# Side-chain changes in a nanobody designed against hemerythrin

A phenylalanine on one of the helices of hemerythrin lay at the heart of the site studied here, where two loops of the nanobody binder met it. All structures and outcomes below were computed, so each effect on binding is a plausible estimate and not a measurement.

Target sequence: MGFEIPEPFVWDESFMVFYEELDEEHKGLFQACFDMSKDKTSKKALEKFQQVISDHFVNEETYMIRAIYPALMPHKRQHDAFLHKIEDWEAPVSDVDVIFAKDWLVNHIKTTDFKYIGKLYHAKGVTDR

Starting nanobody: EVQLVESGGGLVQAGESLRLSCAASGSIANAEFLGWYRQPPGKQREGVAAILRSGKTYYAESVKGRFAISKANAKNTVYLQMNSLRPEDTAVYYCKVILGYHEYWGQGTQVTVSS

Computed backbone of the complex, before any changes:
């Protein structure tokens, strides 16, 4: 079952994973995707989206490493697959590809990321808040 | 592990309709993404239509109101109904399916719309 894509595409508290830095990064993913969707001809907006995604995946995986999270590998496989899919995108980005990215973000957070709630508490600074 | 075969392309006059089919070798009922893409001559491939796991459909602005994507899970087939075709719709059309971690593409079917 898929999750509703918010309109406008903005992070809300239904996406919260309860790790302050990761929640802030998720807000940034929504913002970068929204900005790309509003100017699909902008190479800069596309590259920003790709960069923010990549940086977030590295940091999120680091949280999982520090917590010795058992499902790190299947989680990382989803990250790598998404990066591979978007790495060859060129501006102008199609409406369909933007929808693919939005849907992926929503479902990834609410299915895969939600599984780590309460399980990343070993990493200092991840579980502080 | 999933193979996709597109069919239904051809040469048509502007204003006519075509229906494309994409037959999958395995179940598409749980696919995260079912989509149609097209590559016009000398241009990059672009997304045309999609069905998400929720069942919601999305379209490129250039085809809204003219094209309709649908699926038949029992037949493992994705369709693209293309109405009011224009010469600029001329392209090779590809279907794409995402199941789990894997992305699958068909080999494409040519659609040519003459004025």
């Amino acid at each position: 079952m898929g999750f509703e894509i918010p309109e406008p595409f903005v992070w809300d508290e239904s996406f919260m994973v309860f790790y302050e830095e990761l929640d802030e990064e998720h807000k940034g993913l929504f913002q970068a995707c929204f900005d790309m969707s509003k100017d699909k001809t902008s190479k800069k907006a596309l590259e920003k989206f790709q960069q923010v995604i990549s940086d977030h995946f590295v940091n999120e995986e680091t949280y999982m490493i520090r917590a010795i999270y058992p499902a790190l590998m299947p989680h990382k496989r989803q990250h790598d697959a998404f990066l591979h899919k978007i790495e060859d995108w060129e501006a102008p980005v199609s409406d369909v590809d933007v929808i693919f990215a939005k849907d992926w973000l929503v479902n990834h957070i609410k299915t895969t990321d939600f599984k780590y709630i309460g399980k990343l508490y070993h990493a200092k600074g991840v579980t502080d808040r | 592990e999933v193979q996709l075969v597109e069919s239904g392309g051809g040469l048509v006059q502007a204003g006519e309709s075509l229906r494309l089919s994409c037959a999958a070798s395995g179940s598409i009922a749980n696919a995260e993404f079912l989509g149609w893409y097209r590559q016009p001559p000398g241009k990059q491939r672009e997304g045309v239509a999609a069905i998400l796991r929720s069942g919601k459909t999305y379209y490129a602005e250039s085809v809204k109101g003219r094209f309709a994507i649908s699926k038949a899970n029992a037949k493992n087939t994705v369709y693209l109904q293309m109405n009011s075709l224009r010469p600029e719709d001329t392209a090779v059309y590809y279907c794409k399916v995402i199941l789990g971690y894997h992305e699958y593409w068909g080999q494409g079917t040519q659609v040519t719309v003459s004025s």

Residues are numbered sequentially along each chain, not by an antibody scheme. Initially, the binder's Phe33 (CDR1) and Ile98 (CDR3) shared that phenylalanine, the target's Phe100. The binder's Leu52 and Tyr58 (CDR2) rested against target Ile99, while its Tyr37 hydrogen-bonded to target Asp97 and its Lys56 paired with target Glu4. Every swap was made in the binder, and each candidate was compared with the parent sequence, the best design up to that point.

## 1. Valine at 98 and tryptophan at 101

The first candidate combined two CDR3 swaps, isoleucine 98 to valine and tyrosine 101 to tryptophan, and the predicted verdict was reduced binding. In the parent, Ile98 packed against the target's Lys85 and Phe100, while Tyr101 touched target Gln78 and hydrogen-bonded to the backbone of Pro74. The candidate could not be placed reliably, and neither swap could be singled out. Both were dropped.

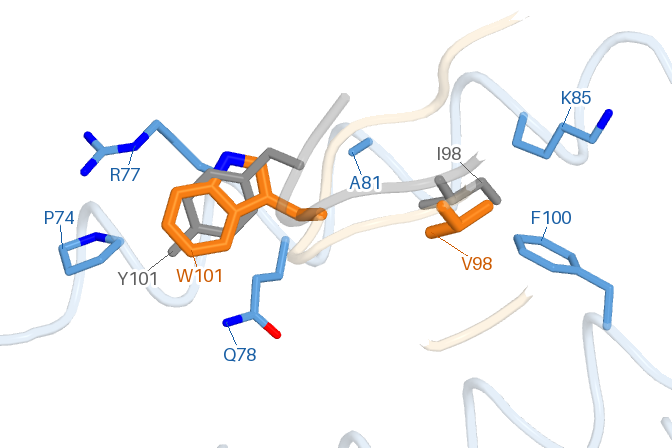
Isoleucine 98 to valine and tyrosine 101 to tryptophan near target Pro74, Gln78, Lys85 and Phe100, with old side chains gray, new ones orange and target residues blue. Only one of the repeated predictions is pictured each time, with dashes for its possible hydrogen bonds; only those that persist from model to model count as bonds in the text.

## 2. Leucine at 98 and histidine at 101

Swapping isoleucine 98 to leucine and tyrosine 101 to histidine was computed to be worse than the parent sequence. Leucine keeps isoleucine's volume but branches differently, and histidine has less reach than tyrosine. Either might have disturbed the fit, but no dependable pose emerged, and the pair was discarded.

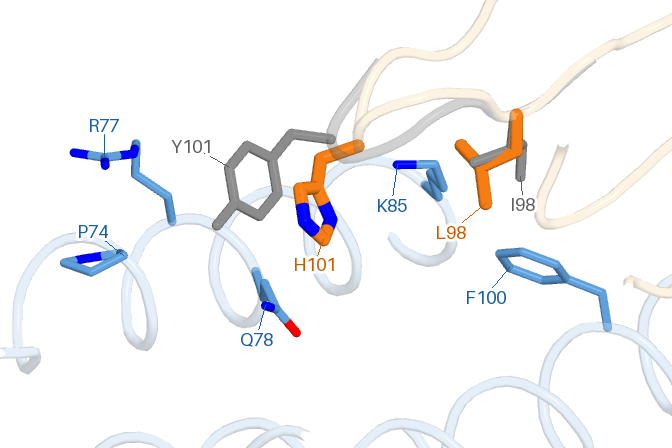
Isoleucine 98 to leucine and tyrosine 101 to histidine, overlaid on the earlier pose near target Pro74, Gln78, Lys85 and Phe100.

## 3. Valine at 53

Arginine 53 to valine, in CDR2, was classed as affinity-reducing in the prediction. The arginine had lain against the target's first residues, Met1 and Gly2. A short, uncharged side chain may suit that edge poorly, although the candidate's position was too uncertain to tell. Arginine stayed.

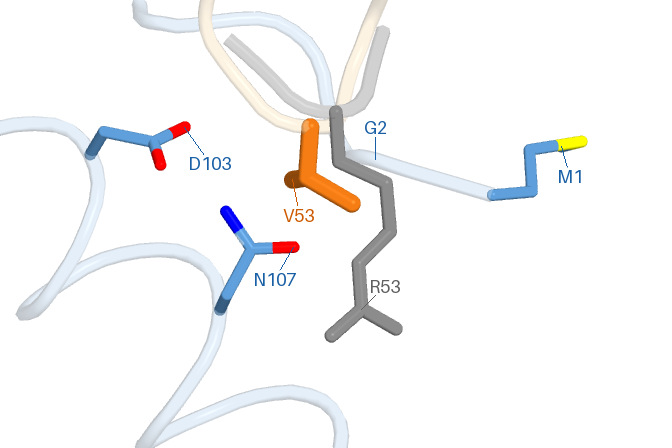
Arginine 53 to valine, overlaid on the earlier pose near target Met1, Gly2, Asp103 and Asn107.

## 4. Alanine at 57

Taken alone, threonine 57 to alanine gave a candidate expected to bind more tightly than its parent. Neither residue at this CDR2 position made steady contact with the target. Elsewhere, an unfavorable approach between the binder's Glu61 and the target's Asp95, both negative, disappeared, which may have helped indirectly. This candidate became the parent sequence.

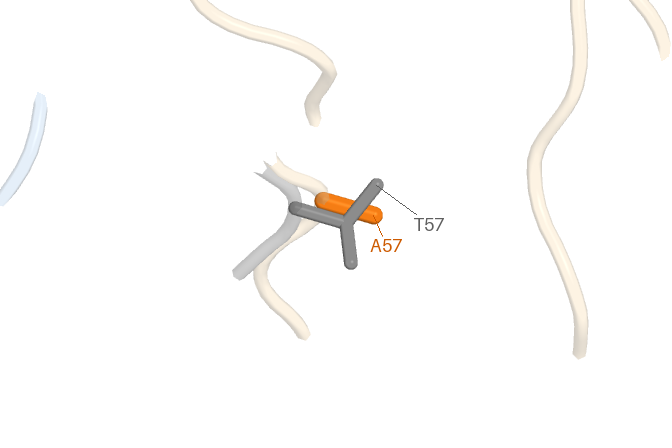
Threonine 57 to alanine, with no target residue close enough to be drawn.

## 5. Methionine at 98

For isoleucine 98 to methionine, the computed verdict was greatly reduced binding. Isoleucine's contacts with target Lys85 and Phe100 gave way to an unreliable pose. Methionine is also hydrophobic, but longer and more flexible, so shape probably mattered here. The swap was rejected.

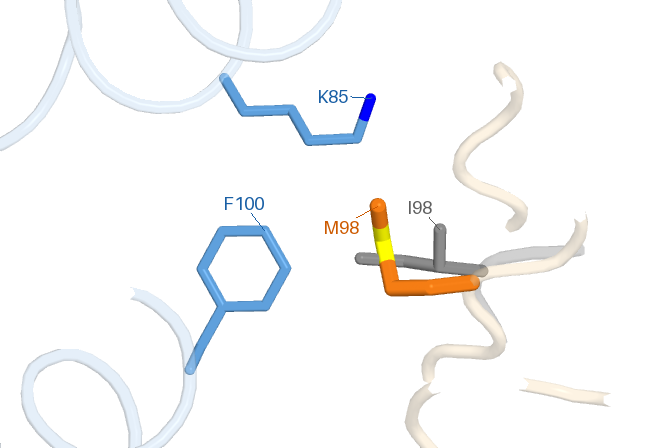
Isoleucine 98 to methionine beside target Lys85 and Phe100.

## 6. Methionine at 58

Against the parent sequence, tyrosine 58 to methionine was predicted to be worse. The tyrosine had packed against target Ile99, whereas the methionine met target Phe18, Tyr19 and Glu20 in a different pose. The flat ring may have helped hold CDR2 in its original place, and it was retained.

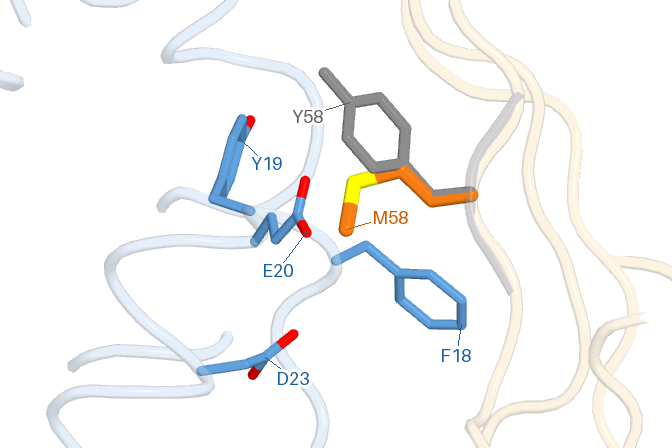
Tyrosine 58 to methionine near target Phe18, Tyr19, Glu20 and Asp23, with the old binder overlaid on the new pose.

## 7. Tryptophan at 101

Tyrosine 101 to tryptophan, now on its own, fell into the predicted affinity-reducing class. In this parent, Tyr101 packed against and hydrogen-bonded to target Gln78, and its backbone bonded to target Lys85. Tryptophan lay against target Trp104 and Asn107 instead, suggesting that the larger ring did not fit the tyrosine's place. It was set aside. This swap could therefore have contributed to the first candidate's result, leaving Val98 unjudged.

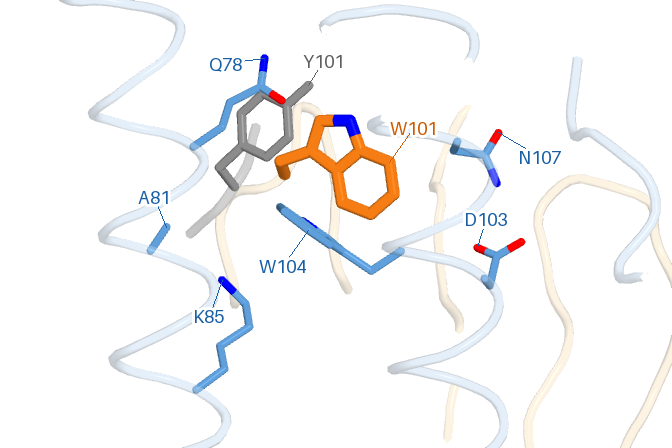
Tyrosine 101 to tryptophan among target Gln78, Ala81, Lys85, Asp103, Trp104 and Asn107.

## 8. Tyrosine at 102

The candidate carrying histidine 102 to tyrosine, in CDR3, was expected to hold the target more tightly than its parent. Histidine had made no steady contact, but tyrosine reached target Arg77 with a hydrogen bond. The neighboring Tyr101 also gave up its bond to target Gln78 and settled against Arg77 and Ala81. Either change might have explained the gain, and the swap was carried forward.

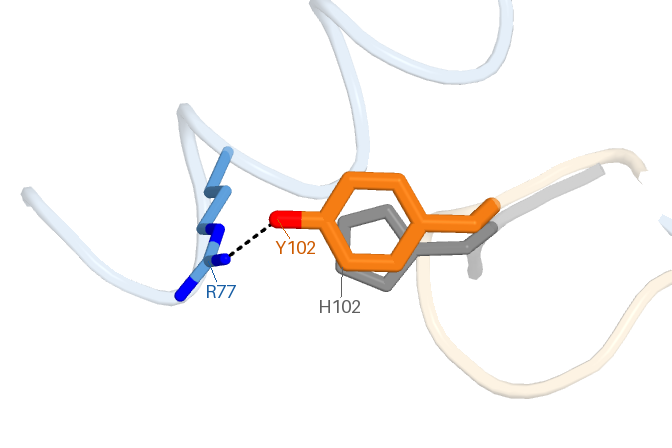
Histidine 102 to tyrosine beside target Arg77.

## 9. Glutamate at 102

The modelled verdict on tyrosine 102 to glutamate was sharply reduced binding. Although its charge complemented target Arg77, glutamate formed no lasting contact. The binder's Tyr101 left target Arg77 and Ala81 and bonded to Gln78 again, hinting that the ring at 102 had supported its neighbor's packing. Tyrosine was kept.

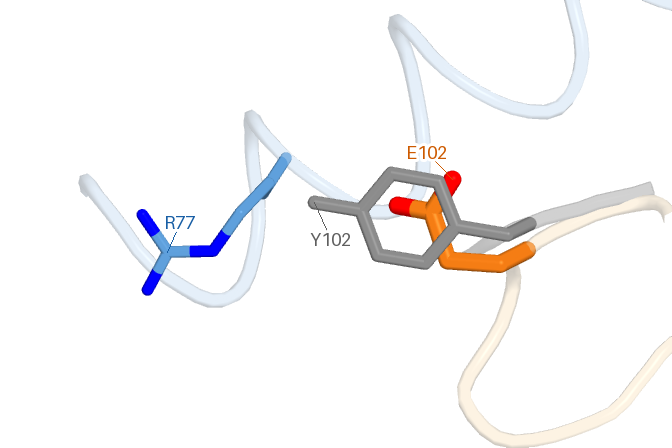
Tyrosine 102 to glutamate near target Arg77.

## 10. Phenylalanine at 98

Isoleucine 98 to phenylalanine was computed to be far worse than the parent sequence. No trustworthy pose was found. A rigid ring was plausibly too bulky for the space isoleucine occupied against target Lys85 and Phe100, and the swap was abandoned.

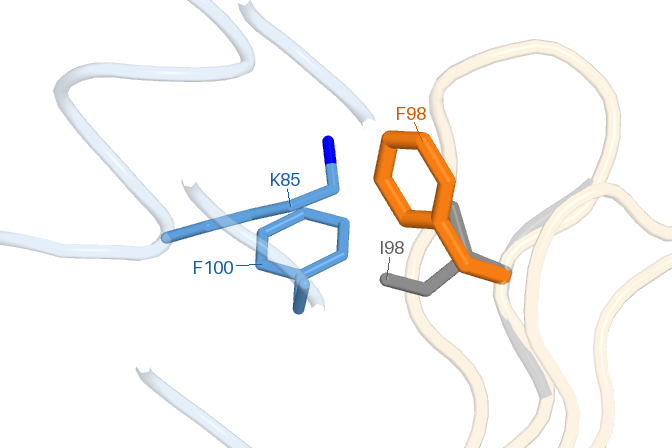
Isoleucine 98 to phenylalanine, overlaid on the earlier pose beside target Lys85 and Phe100.

## 11. Phenylalanine at 102

Tyrosine 102 to phenylalanine was classed as roughly neutral for predicted affinity. Removing the hydroxyl removed the hydrogen bond to target Arg77, yet the binder's Tyr101 kept its packing. The six-membered ring, which histidine and glutamate lack, therefore seemed more important than the bond. The parent sequence was unchanged.

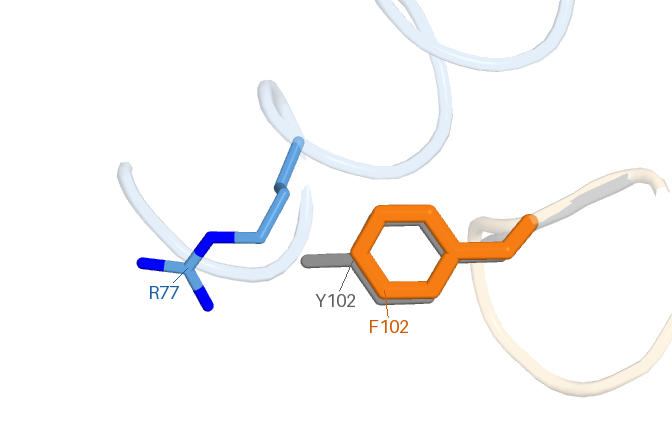
Tyrosine 102 to phenylalanine near target Arg77.

## 12. Serine at 30 and isoleucine at 103

Taken together, asparagine 30 to serine (CDR1) and glutamate 103 to isoleucine (CDR3) were expected to tighten binding. Position 30 made no steady contact before or after. Glu103 had touched only target Lys85, whereas Ile103 also packed against target His84, as a nonpolar side chain can against a ring.

Elsewhere, the binder's Glu32 gained a salt bridge to target Lys85 and contact with Phe100, and its Ala50 reached target Val96 as Phe33 lost that contact. The credit could not be divided between the swaps, and both entered the parent sequence.

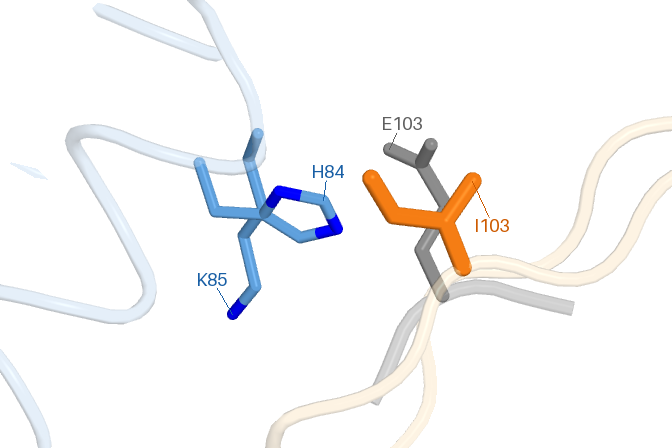
Glutamate 103 to isoleucine beside target His84 and Lys85.

## 13. Serine at 53

For arginine 53 to serine, the predicted verdict was much weaker binding. Arginine by now only grazed target Met1. Serine gained a hydrogen bond to target Asp103, while the binder's Glu61 lost a backbone bond to target Asp95. These contacts hardly explained so large a loss. Since valine had also fared poorly, arginine's length or its charge near an acidic surface may have mattered, and it was retained.

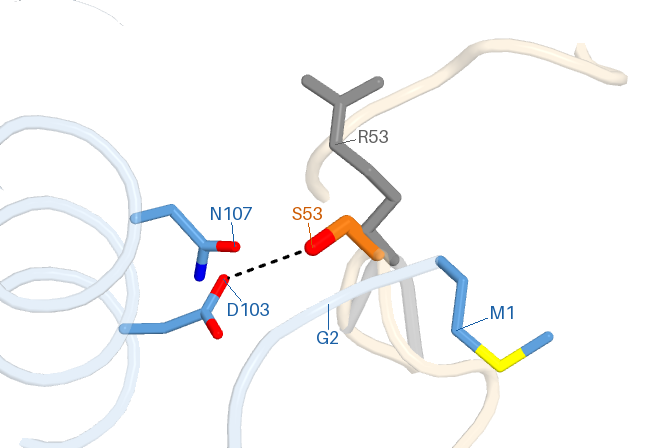
Arginine 53 to serine near target Met1, Gly2, Asp103 and Asn107.

## 14. Tryptophan at 98

Relative to the parent sequence, isoleucine 98 to tryptophan was modelled as far worse. Once more the binder had no reliable placement. Like methionine and phenylalanine, tryptophan extends further than isoleucine, consistent with limited room at target Lys85 and Phe100. Isoleucine stayed.

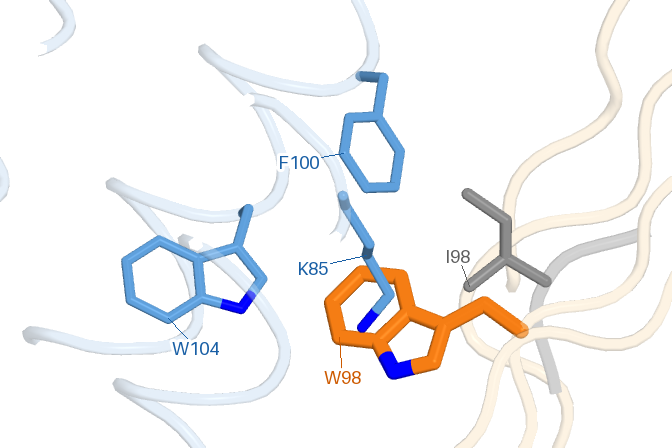
Isoleucine 98 to tryptophan near target Lys85, Phe100 and Trp104.

## 15. Glycine at 99

Leucine 99 to glycine, in CDR3, was classed as affinity-enhancing in the prediction. Leucine had made no steady contact, whereas glycine's backbone hydrogen-bonded to target Lys85, perhaps because the loop could bend more freely. The binder's Phe33 regained target Val96, while its Glu32 lost contact with target Phe100 and its Glu61 lost the backbone bond to target Asp95. The swap was kept.

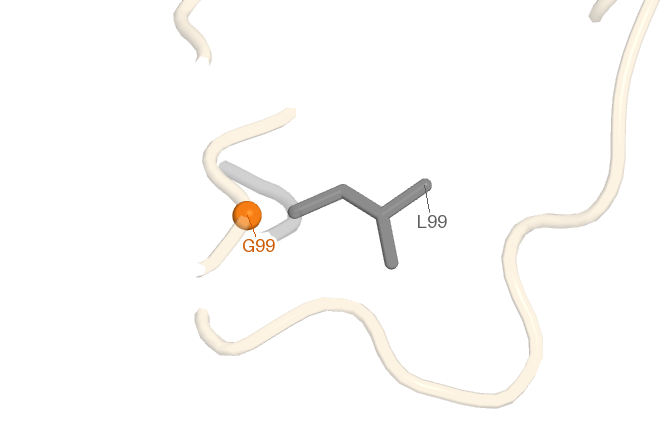
Leucine 99 to glycine, with no target residue close enough to be drawn.

## The resulting design

Candidate 15 was the best overall, carrying Ser30, Ala57, Gly99, Tyr102 and Ile103. Its interface was modelled with confidence, and its predicted binding was far better than that of the starting nanobody.

Final sequence: EVQLVESGGGLVQAGESLRLSCAASGSIASAEFLGWYRQPPGKQREGVAAILRSGKAYYAESVKGRFAISKANAKNTVYLQMNSLRPEDTAVYYCKVIGGYYIYWGQGTQVTVSS

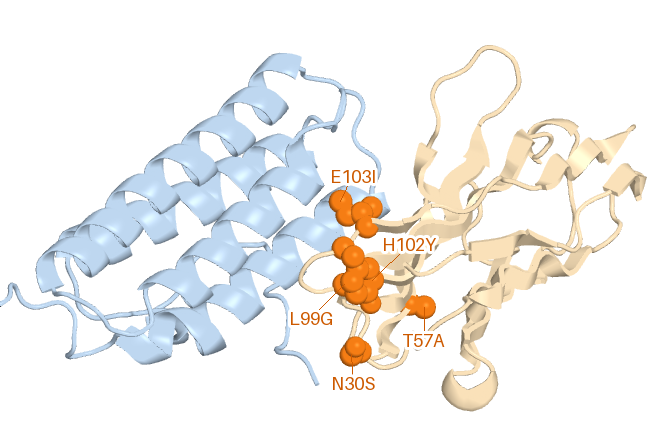
The final complex, with the target pale blue, the binder pale orange and side chains that differ from the start as orange spheres.

The predictions favored a binder that covered the target's hydrophobic Val96, Ile99 and Phe100 with nonpolar and aromatic side chains, here Phe33, Tyr37, Ala50, Leu52, Tyr58 and Ile98. Of these, only 58 and 98 were varied, and they preferred tyrosine and a compact, branched isoleucine. Around this patch, the binder's Lys56 paired with target Glu4, and its Tyr37 and Gln44 hydrogen-bonded to target Asp97 and the Pro92 backbone.

Target Lys85 was the other focus, taking a salt bridge from the binder's Glu32, backbone bonds from Gly99 and Gly100, and packing from Ile98 and Ile103. Nearby, the predictions favored binder Tyr101 against target Arg77 and Ala81, with tyrosine or phenylalanine at 102. They also favored Ala57 and Arg53, for reasons the contacts left unclear. They disfavored longer or bulkier residues at 98, tryptophan at 101, glutamate at 102, methionine at 58 and short side chains at 53.